# A nanobody against sigma-70 region 2

The target is sigma-70 region 2 from Bacillaceae, a part of the bacterial sigma factor that helps RNA polymerase recognize promoters. The binder is a 124-residue nanobody.

Target sequence: MKKENVLTSYLINLGEEVFKLLLARGAKKEDAEDIIQNTYYKIYTLLDKLTDSNIRPWFFRVSLNQYIDLKRKKEQQKHRST

Starting nanobody: QVQLVESGGGLVQAGDSLRLACAASGITLDIYGIGWFRQAPGKEREYIARIGIRGTTTYYADSVKGRYTISRDNAKNTAYLQMNSLKPEDTANYYCAAHMRGRSGGSEEGYAYWGQGTQVTVSS

This is the structural model for those sequences.
Amino acid sequence: MKKENVLTSYLINLGEEVFKLLLARGAKKEDAEDIIQNTYYKIYTLLDKLTDSNIRPWFFRVSLNQYIDLKRKKEQQKHRST
Amino acid sequence: QVQLVESGGGLVQAGDSLRLACAASGITLDIYGIGWFRQAPGKEREYIARIGIRGTTTYYADSVKGRYTISRDNAKNTAYLQMNSLKPEDTANYYCAAHMRGRSGGSEEGYAYWGQGTQVTVSS
Repeated sequence: MKKENVLTSYLINLGEEVFKLLLARGAKKEDAEDIIQNTYYKIYTLLDKLTDSNIRPWFFRVSLNQYIDLKRKKEQQKHRST
Repeated sequence: QVQLVESGGGLVQAGDSLRLACAASGITLDIYGIGWFRQAPGKEREYIARIGIRGTTTYYADSVKGRYTISRDNAKNTAYLQMNSLKPEDTANYYCAAHMRGRSGGSEEGYAYWGQGTQVTVSS
């Protein structure tokens, strides 16, 4: 609990920053919510492999890549209509 | 030691309201989506409601839509199910559950932690 609370509090703050960033880039709130939650999941499955110095840049990169992938999938679906 | 503990169940009459609570320990609910399930005697477990980590997304089964409201209070590490206009058909054991994946992982198999249940009995 205590170790999880410290890391989790830090991740929640990163999630708030990224949520605002995704909205500013045009993400729907629902998509941003899902992306942040998936990033929380990924970091907890990789805890033993991440260092303190790279958690913040990793969190941002993984979240933004999920958004880029989501936009690319939506464009591919539109591609079939032209 | 992760625990989800439901409370607020009981015996009520048709038309009454109840508020169920799901208190978590061993995890911080802020990063988990929360679902509510119920199981009536002799029936399969029914998925009845879900709320996302920020409360942006919600889901309600048709059987409860308009009568139930899911909410969360992350400061208290607790989620809630407000149940209004209760019917005898709502009689069931009610479970909360937590999942860490977003919509793509929001199936019943994606729920990692489960409460033990709280009984709601609605008399006619």

Residues are numbered sequentially along each chain, without an antibody numbering scheme. The site is helical and includes the target's Thr8, Leu11, Ile12, Glu16 and Phe19, along with much of the face from Lys29 to Tyr44. All structures here are predictions, and every effect on binding is computed from them rather than measured. Each mutant is built on the current lead, initially the starting nanobody, and compared with it.

## Positions across the three CDRs

Y32K in CDR1 with T57D in CDR2 is expected to hurt badly. The mutant cannot be placed reliably on the target, so its contacts are unknown. Tyr32 only grazes the target, whereas Thr57 lies against the target's Glu30 and hydrogen-bonds to Glu33. An aspartate there could be repelled by both acids, though the lysine may also be responsible.

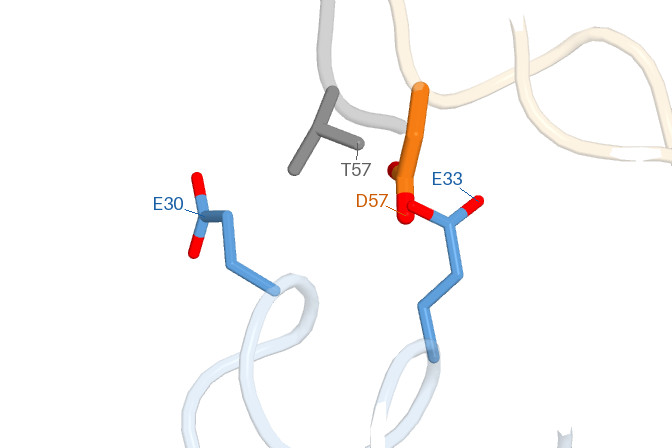
T57D, laid onto the starting pose near Glu30 and Glu33, with the old side chain gray, the new one orange and target residues blue. Only one of the repeated predictions is pictured each time, with dashes for its possible hydrogen bonds; the discussion ignores those that don't recur across predictions.

I27R in CDR1 is expected to make little difference. Ile27 brushes the target's Glu4, while arginine forms a salt bridge with it and reaches Tyr44. The binder's Thr56 loses several contacts meanwhile, which may cancel the gain. The lead keeps Ile27.

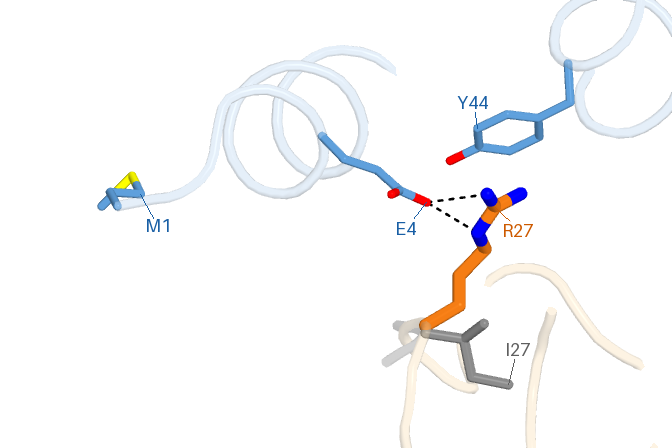
I27R beside the target's Met1, Glu4 and Tyr44.

G102P in CDR3 is expected to help. Glycine offers a backbone hydrogen bond to the target's Asn38; proline replaces it with a ring resting against Asp34, Gln37 and Asn38. The binder's Arg101 and Arg103 give up some polar contacts, including a salt bridge to the target's Asp31. A less flexible loop may more than repay those losses. This mutant becomes the current lead.

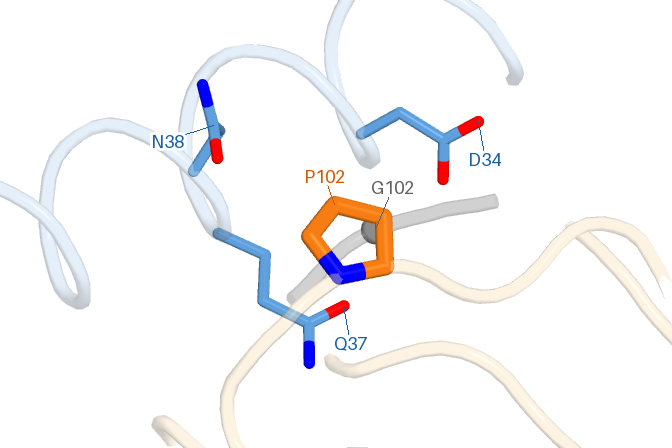
G102P with the target's Asp34, Gln37 and Asn38.

## CDR1 and CDR2 between the target's Thr8 and Tyr44

D30I in CDR1 is expected to hurt severely. Both side chains touch the target's Ile12, and the only contact lost is between the binder's Thr56 and the target's Glu33. That hardly explains so large an effect, but a hydrophobic neighbour is evidently not reason enough to remove this charge.

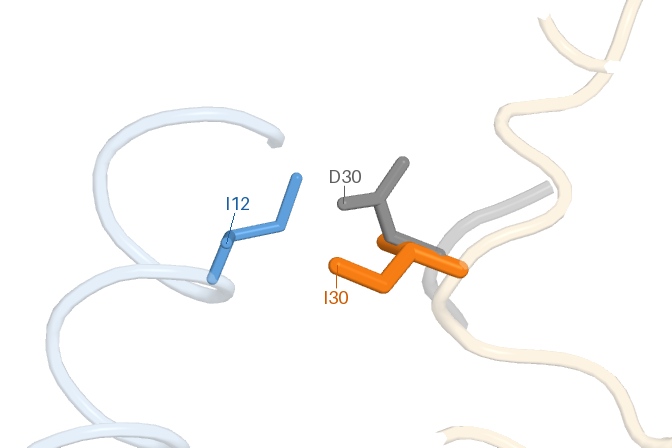
D30I next to the target's Ile12.

Pairing I31V with G55T is also expected to hurt a great deal. Ile31 spans the target's Thr8, Ile12, Tyr40 and Tyr44, while the shorter valine reaches only the tyrosines. In CDR2, Thr55 lacks glycine's backbone hydrogen bond to the target's Glu33, and the binder's Arg54 and Thr56 lose theirs too. Either a poorly filled patch or a distorted loop could be the cause.

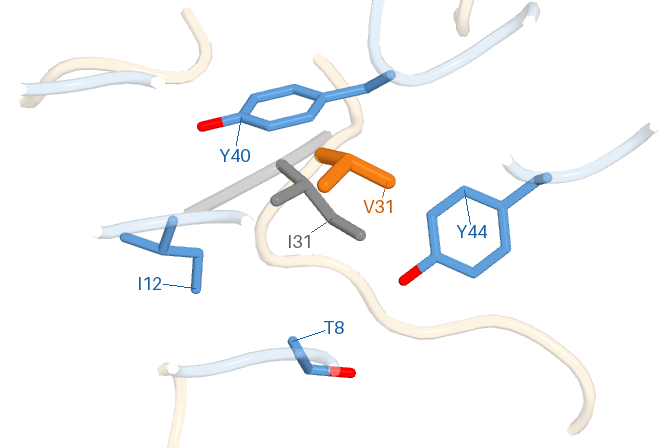
I31V among the target's Thr8, Ile12, Tyr40 and Tyr44.

Together, I31F and T56F are expected to help. Phe31 keeps the target's Thr8, Ile12 and Tyr40, gives up Tyr44, and adds Met1 and Leu11. Phe56 sheds threonine's side-chain hydrogen bond to the target's Glu33 and its contact with Glu30, but keeps the backbone bond and reaches Phe19. Both rings plausibly bury more nonpolar surface, although their shares cannot be separated here. The current lead takes on both.

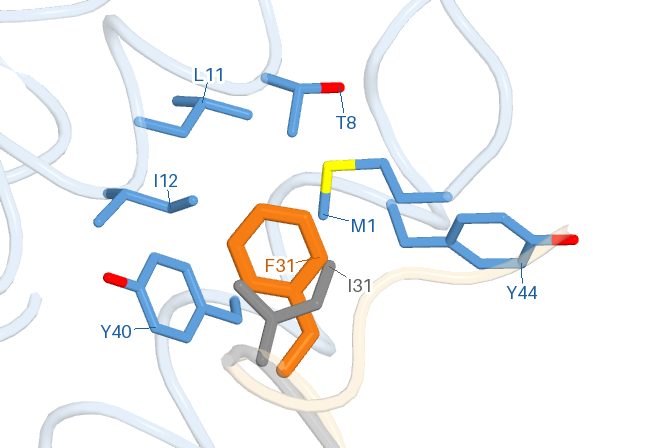
I31F with the target's Met1, Thr8, Leu11, Ile12, Tyr40 and Tyr44.

## The edges of the interface

R101N in CDR3 is expected to neither help nor hurt. Asparagine leans on the target's Tyr41 as arginine does, suggesting that this contact needs neither length nor positive charge. Arg101 stays.

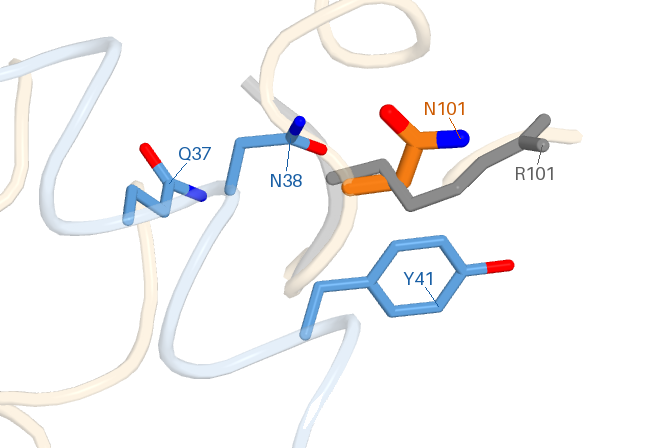
R101N near the target's Gln37, Asn38 and Tyr41.

The expected effect of G26Q in CDR1 is negligible. Glycine has no consistent partner, and glutamine only skims the target's Met1, Lys2 and Lys3, probably too loosely to matter. It is not carried forward.

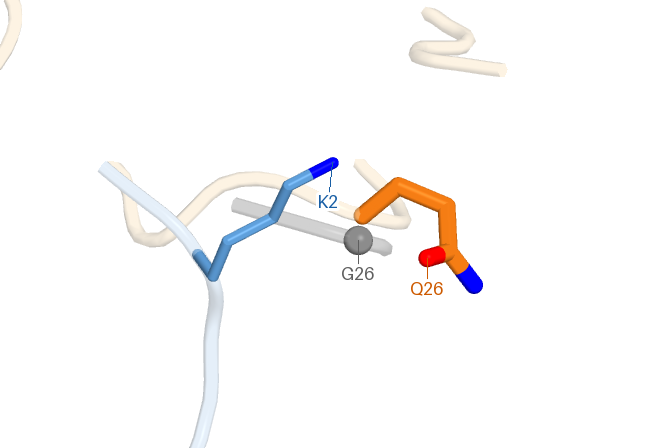
G26Q near the target's Lys2.

## The CDR2 tip and the loops around it

The combination of I53W and R54N is expected to hurt heavily. Tryptophan retains isoleucine's contacts with the target's Ile36, Gln37 and Tyr40, spreads to Gly15, Glu16 and Glu33, and hydrogen-bonds to the Glu33 backbone. Asparagine, however, largely withdraws from the surface that Arg54 covers, the target's Glu16, Phe19 and Glu33. The backbones of binder residues 54 and 55 stop bonding to Glu33, and a new salt bridge to it from the binder's Arg50 does not compensate. The large ring may displace the loop, the short asparagine may leave a gap, or both.

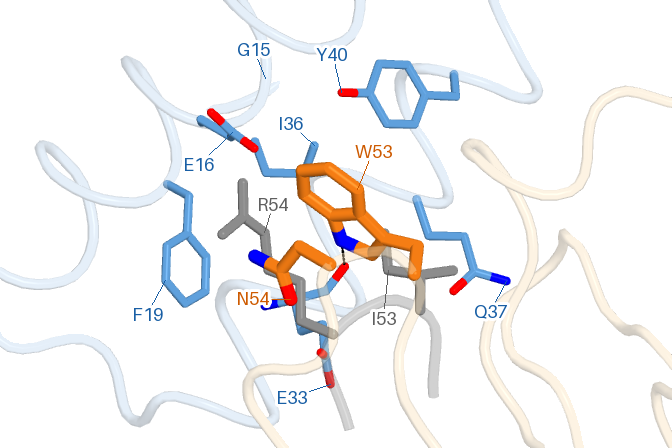
I53W and R54N with the target's Gly15, Glu16, Phe19, Glu33, Ile36, Gln37 and Tyr40.

Reverting two positions with F31I and P102G is expected to hurt. Ile31 regains the target's Tyr44 but loses Met1, Thr8 and Leu11. Gly102 trades proline's contacts for the backbone bond to Asn38, and the binder's Arg101 and Arg103 recover polar contacts. The result agrees with the earlier gain from proline, but does not isolate position 31.

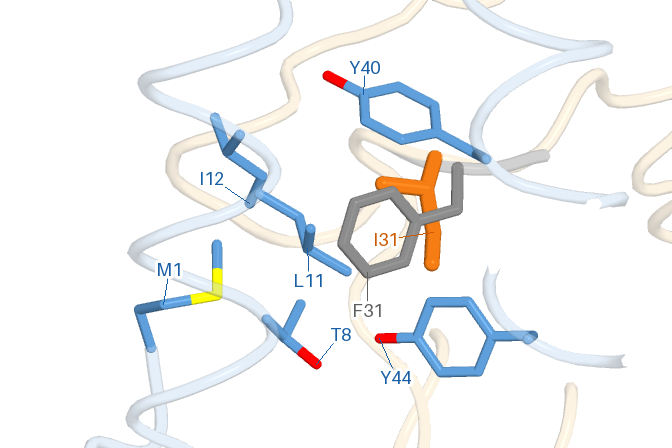
F31I with the target's Met1, Thr8, Leu11, Ile12, Tyr40 and Tyr44.

R54Y is expected to help. Tyrosine preserves arginine's contacts with the target's Glu16, Phe19 and Glu33, including the backbone bond to Glu33. It also reaches Ile36 and hydrogen-bonds to the backbone of Gly15 and Glu16. A ring tipped with a hydroxyl seems well matched to this spot, where nonpolar side chains sit beside accessible backbone. Tyr54 joins the current lead.

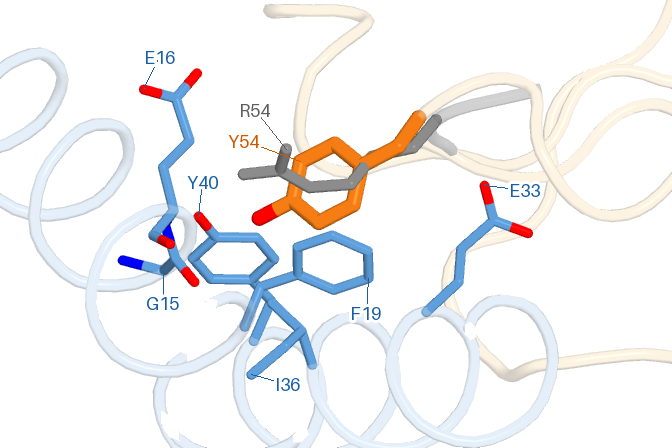
R54Y with the target's Gly15, Glu16, Phe19, Glu33, Ile36 and Tyr40.

With F56M, binding is expected to stay about level. Methionine covers the target's Phe19, Lys29 and Glu33 just as phenylalanine does, and keeps the backbone bond, so an aromatic ring appears optional. The binder's Ile53 gains contacts with Glu33 to no clear benefit. Phe56 remains.

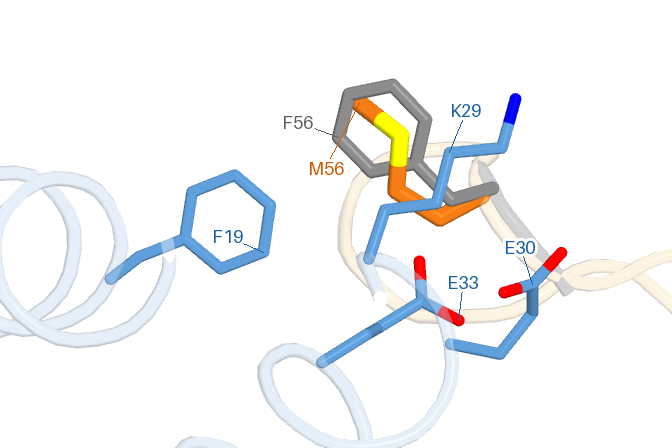
F56M near the target's Phe19, Lys29, Glu30 and Glu33.

## CDR3 along the target's Asp34 to Tyr44

P102Y is expected to leave binding much as it is, and proline is retained. Tyrosine makes only glancing contact with the target's Asp34, Gln37 and Asn38, so proline's closer fit is probably not the whole reason for its advantage over glycine. Both residues restrict the backbone more than glycine does, which may be what counts.

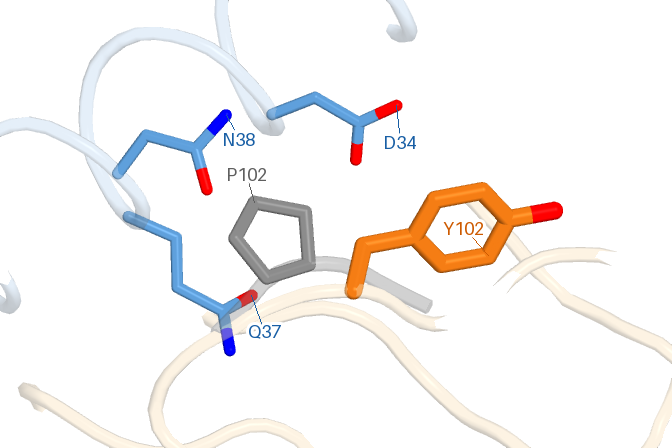
P102Y beside the target's Asp34, Gln37 and Asn38.

No appreciable change is expected from M100L. Leucine loses methionine's contact with the target's Tyr40 but still meets Tyr41 and Tyr44, and its backbone still bonds to Gln37. Either hydrophobic side chain seems adequate against these rings. The lead keeps Met100.

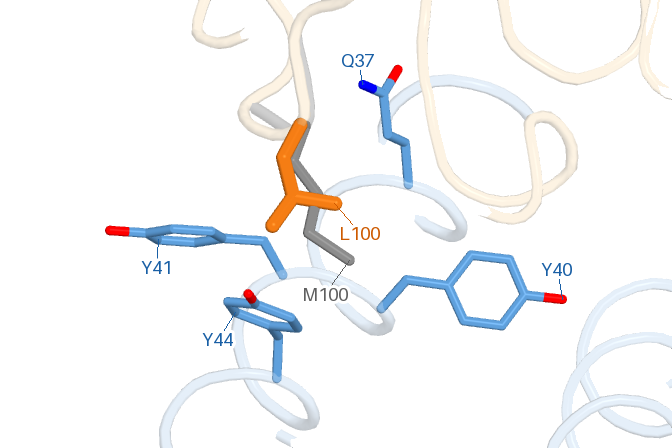
M100L with the target's Gln37, Tyr40, Tyr41 and Tyr44.

R101Q is likewise expected to be neutral and is set aside. Glutamine maintains the contact with the target's Tyr41 and adds a backbone hydrogen bond to Gln37. Arginine, asparagine and glutamine thus appear interchangeable here.

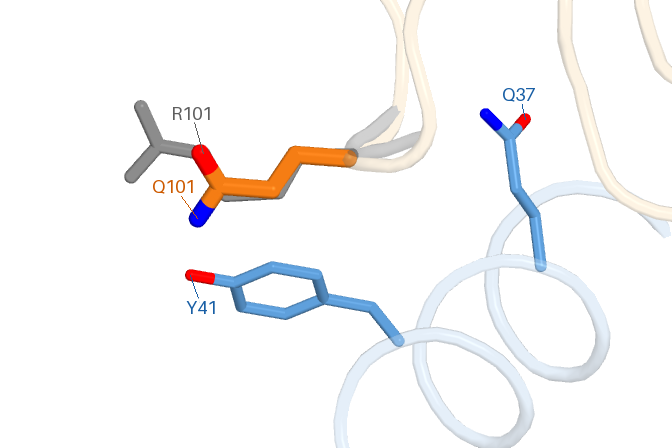
R101Q beside the target's Gln37 and Tyr41.

## CDR1 and CDR2 around the target's Glu33 and Tyr40

Y32Q combined with G55V is expected to hurt sharply. Position 32 stays marginal to the interface, and Val55 keeps the backbone bond to the target's Glu33. Much of the disturbance is in CDR3, where His99 loses its backbone bond to the target's Gln37 and Met100 leaves Tyr40 and Tyr41, despite new contacts from the binder's Ile53 and His99. Tyr32 may support CDR3, or the CDR2 turn may resist a branched side chain; neither substitution is tested alone.

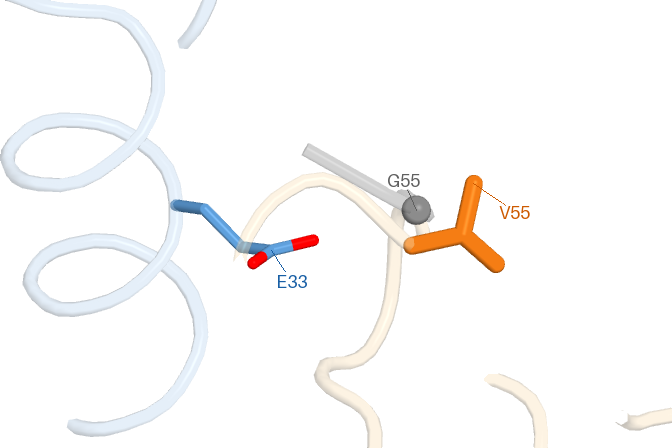
G55V next to the target's Glu33.

F31I with Y54R is expected to hurt by a wide margin. Isoleucine touches only the target's Tyr40 and Tyr44, leaving Thr8, Leu11 and Ile12 behind. Arginine lacks tyrosine's contact with Ile36 and its hydrogen bonds to the Gly15 and Glu16 backbone. The binder's Met100 also slips off Tyr40. Together these losses plausibly loosen the hold on the helix that carries Ile12.

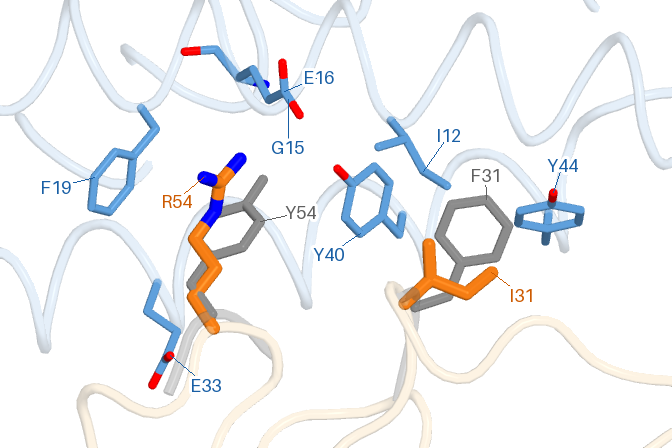
Y54R and F31I with the target's Ile12, Gly15, Glu16, Phe19, Glu33, Tyr40 and Tyr44.

F56L is expected to have little effect. Leucine matches phenylalanine's contacts with the target's Phe19, Lys29 and Glu33, although the binder's Tyr54 loses its bond to the Glu16 backbone. As with methionine, a sizeable nonpolar side chain seems sufficient. Phe56 is kept.

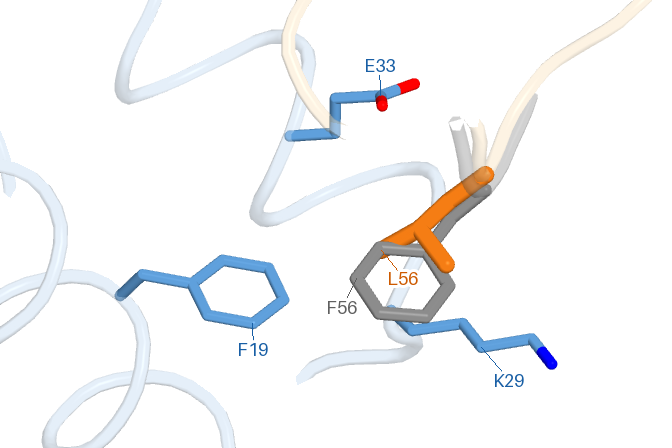
F56L against the target's Phe19, Lys29 and Glu33.

F31N is expected to hurt greatly. Asparagine retains only the target's Tyr40, abandoning Thr8, Leu11 and Ile12. This single substitution shows that position 31 matters in its own right, probably because a small polar group cannot cover that largely hydrophobic patch.

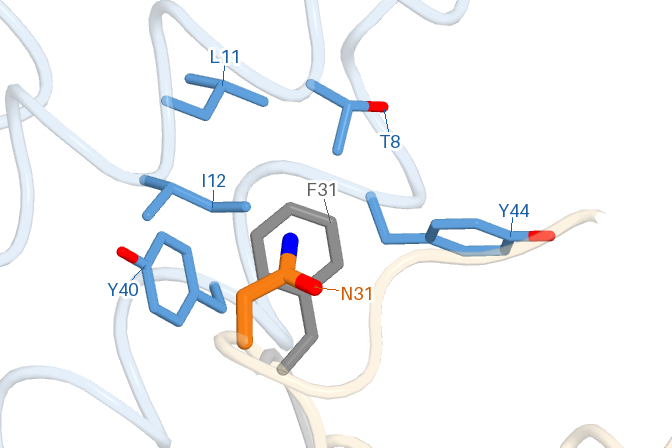
F31N among the target's Thr8, Leu11, Ile12, Tyr40 and Tyr44.

## The whole interface

The best design carries I31F, R54Y, T56F and G102P. Its interface is confidently modelled, and it is predicted to bind far better than the starting nanobody.

Final sequence: QVQLVESGGGLVQAGDSLRLACAASGITLDFYGIGWFRQAPGKEREYIARIGIYGFTTYYADSVKGRYTISRDNAKNTAYLQMNSLKPEDTANYYCAAHMRPRSGGSEEGYAYWGQGTQVTVSS

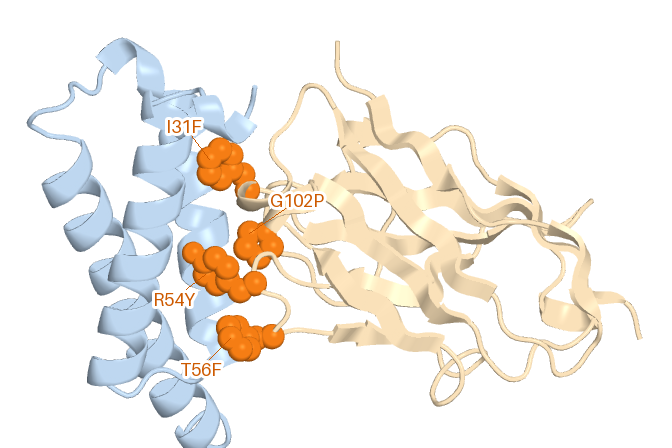
The final complex, with the target pale blue, the binder pale orange and the substituted side chains as orange spheres.

The predictions favor a binder that covers the target's nonpolar patches while hydrogen-bonding to Glu33 and Gln37. Position 31 does best with a large hydrophobic ring against the target's Thr8, Leu11, Ile12 and Tyr40. Position 54 suits tyrosine, which lies against Phe19 and Ile36 and bonds to the Gly15 and Glu16 backbone. Position 56 accepts phenylalanine, methionine or leucine beside Phe19. In the final model, the backbone of binder residues 54 to 57 and the Thr57 side chain hold the target's Glu33, while His99 and the Met100 backbone hold Gln37.

In CDR3, the predictions favor methionine or leucine at 100 against the target's tyrosines, and proline or tyrosine over glycine at 102. Position 101 tolerates each polar residue tried, and added contacts from 26 and 27 bring no clear gain.

They argue against a small polar residue at 31 and against isoleucine in place of Asp30, which forms a salt bridge with the target's Lys2 in the final model. Replacing Tyr32, branching at 55, adding an acid at 57 and combining Trp53 with Asn54 also look risky, though the evidence comes only from paired substitutions.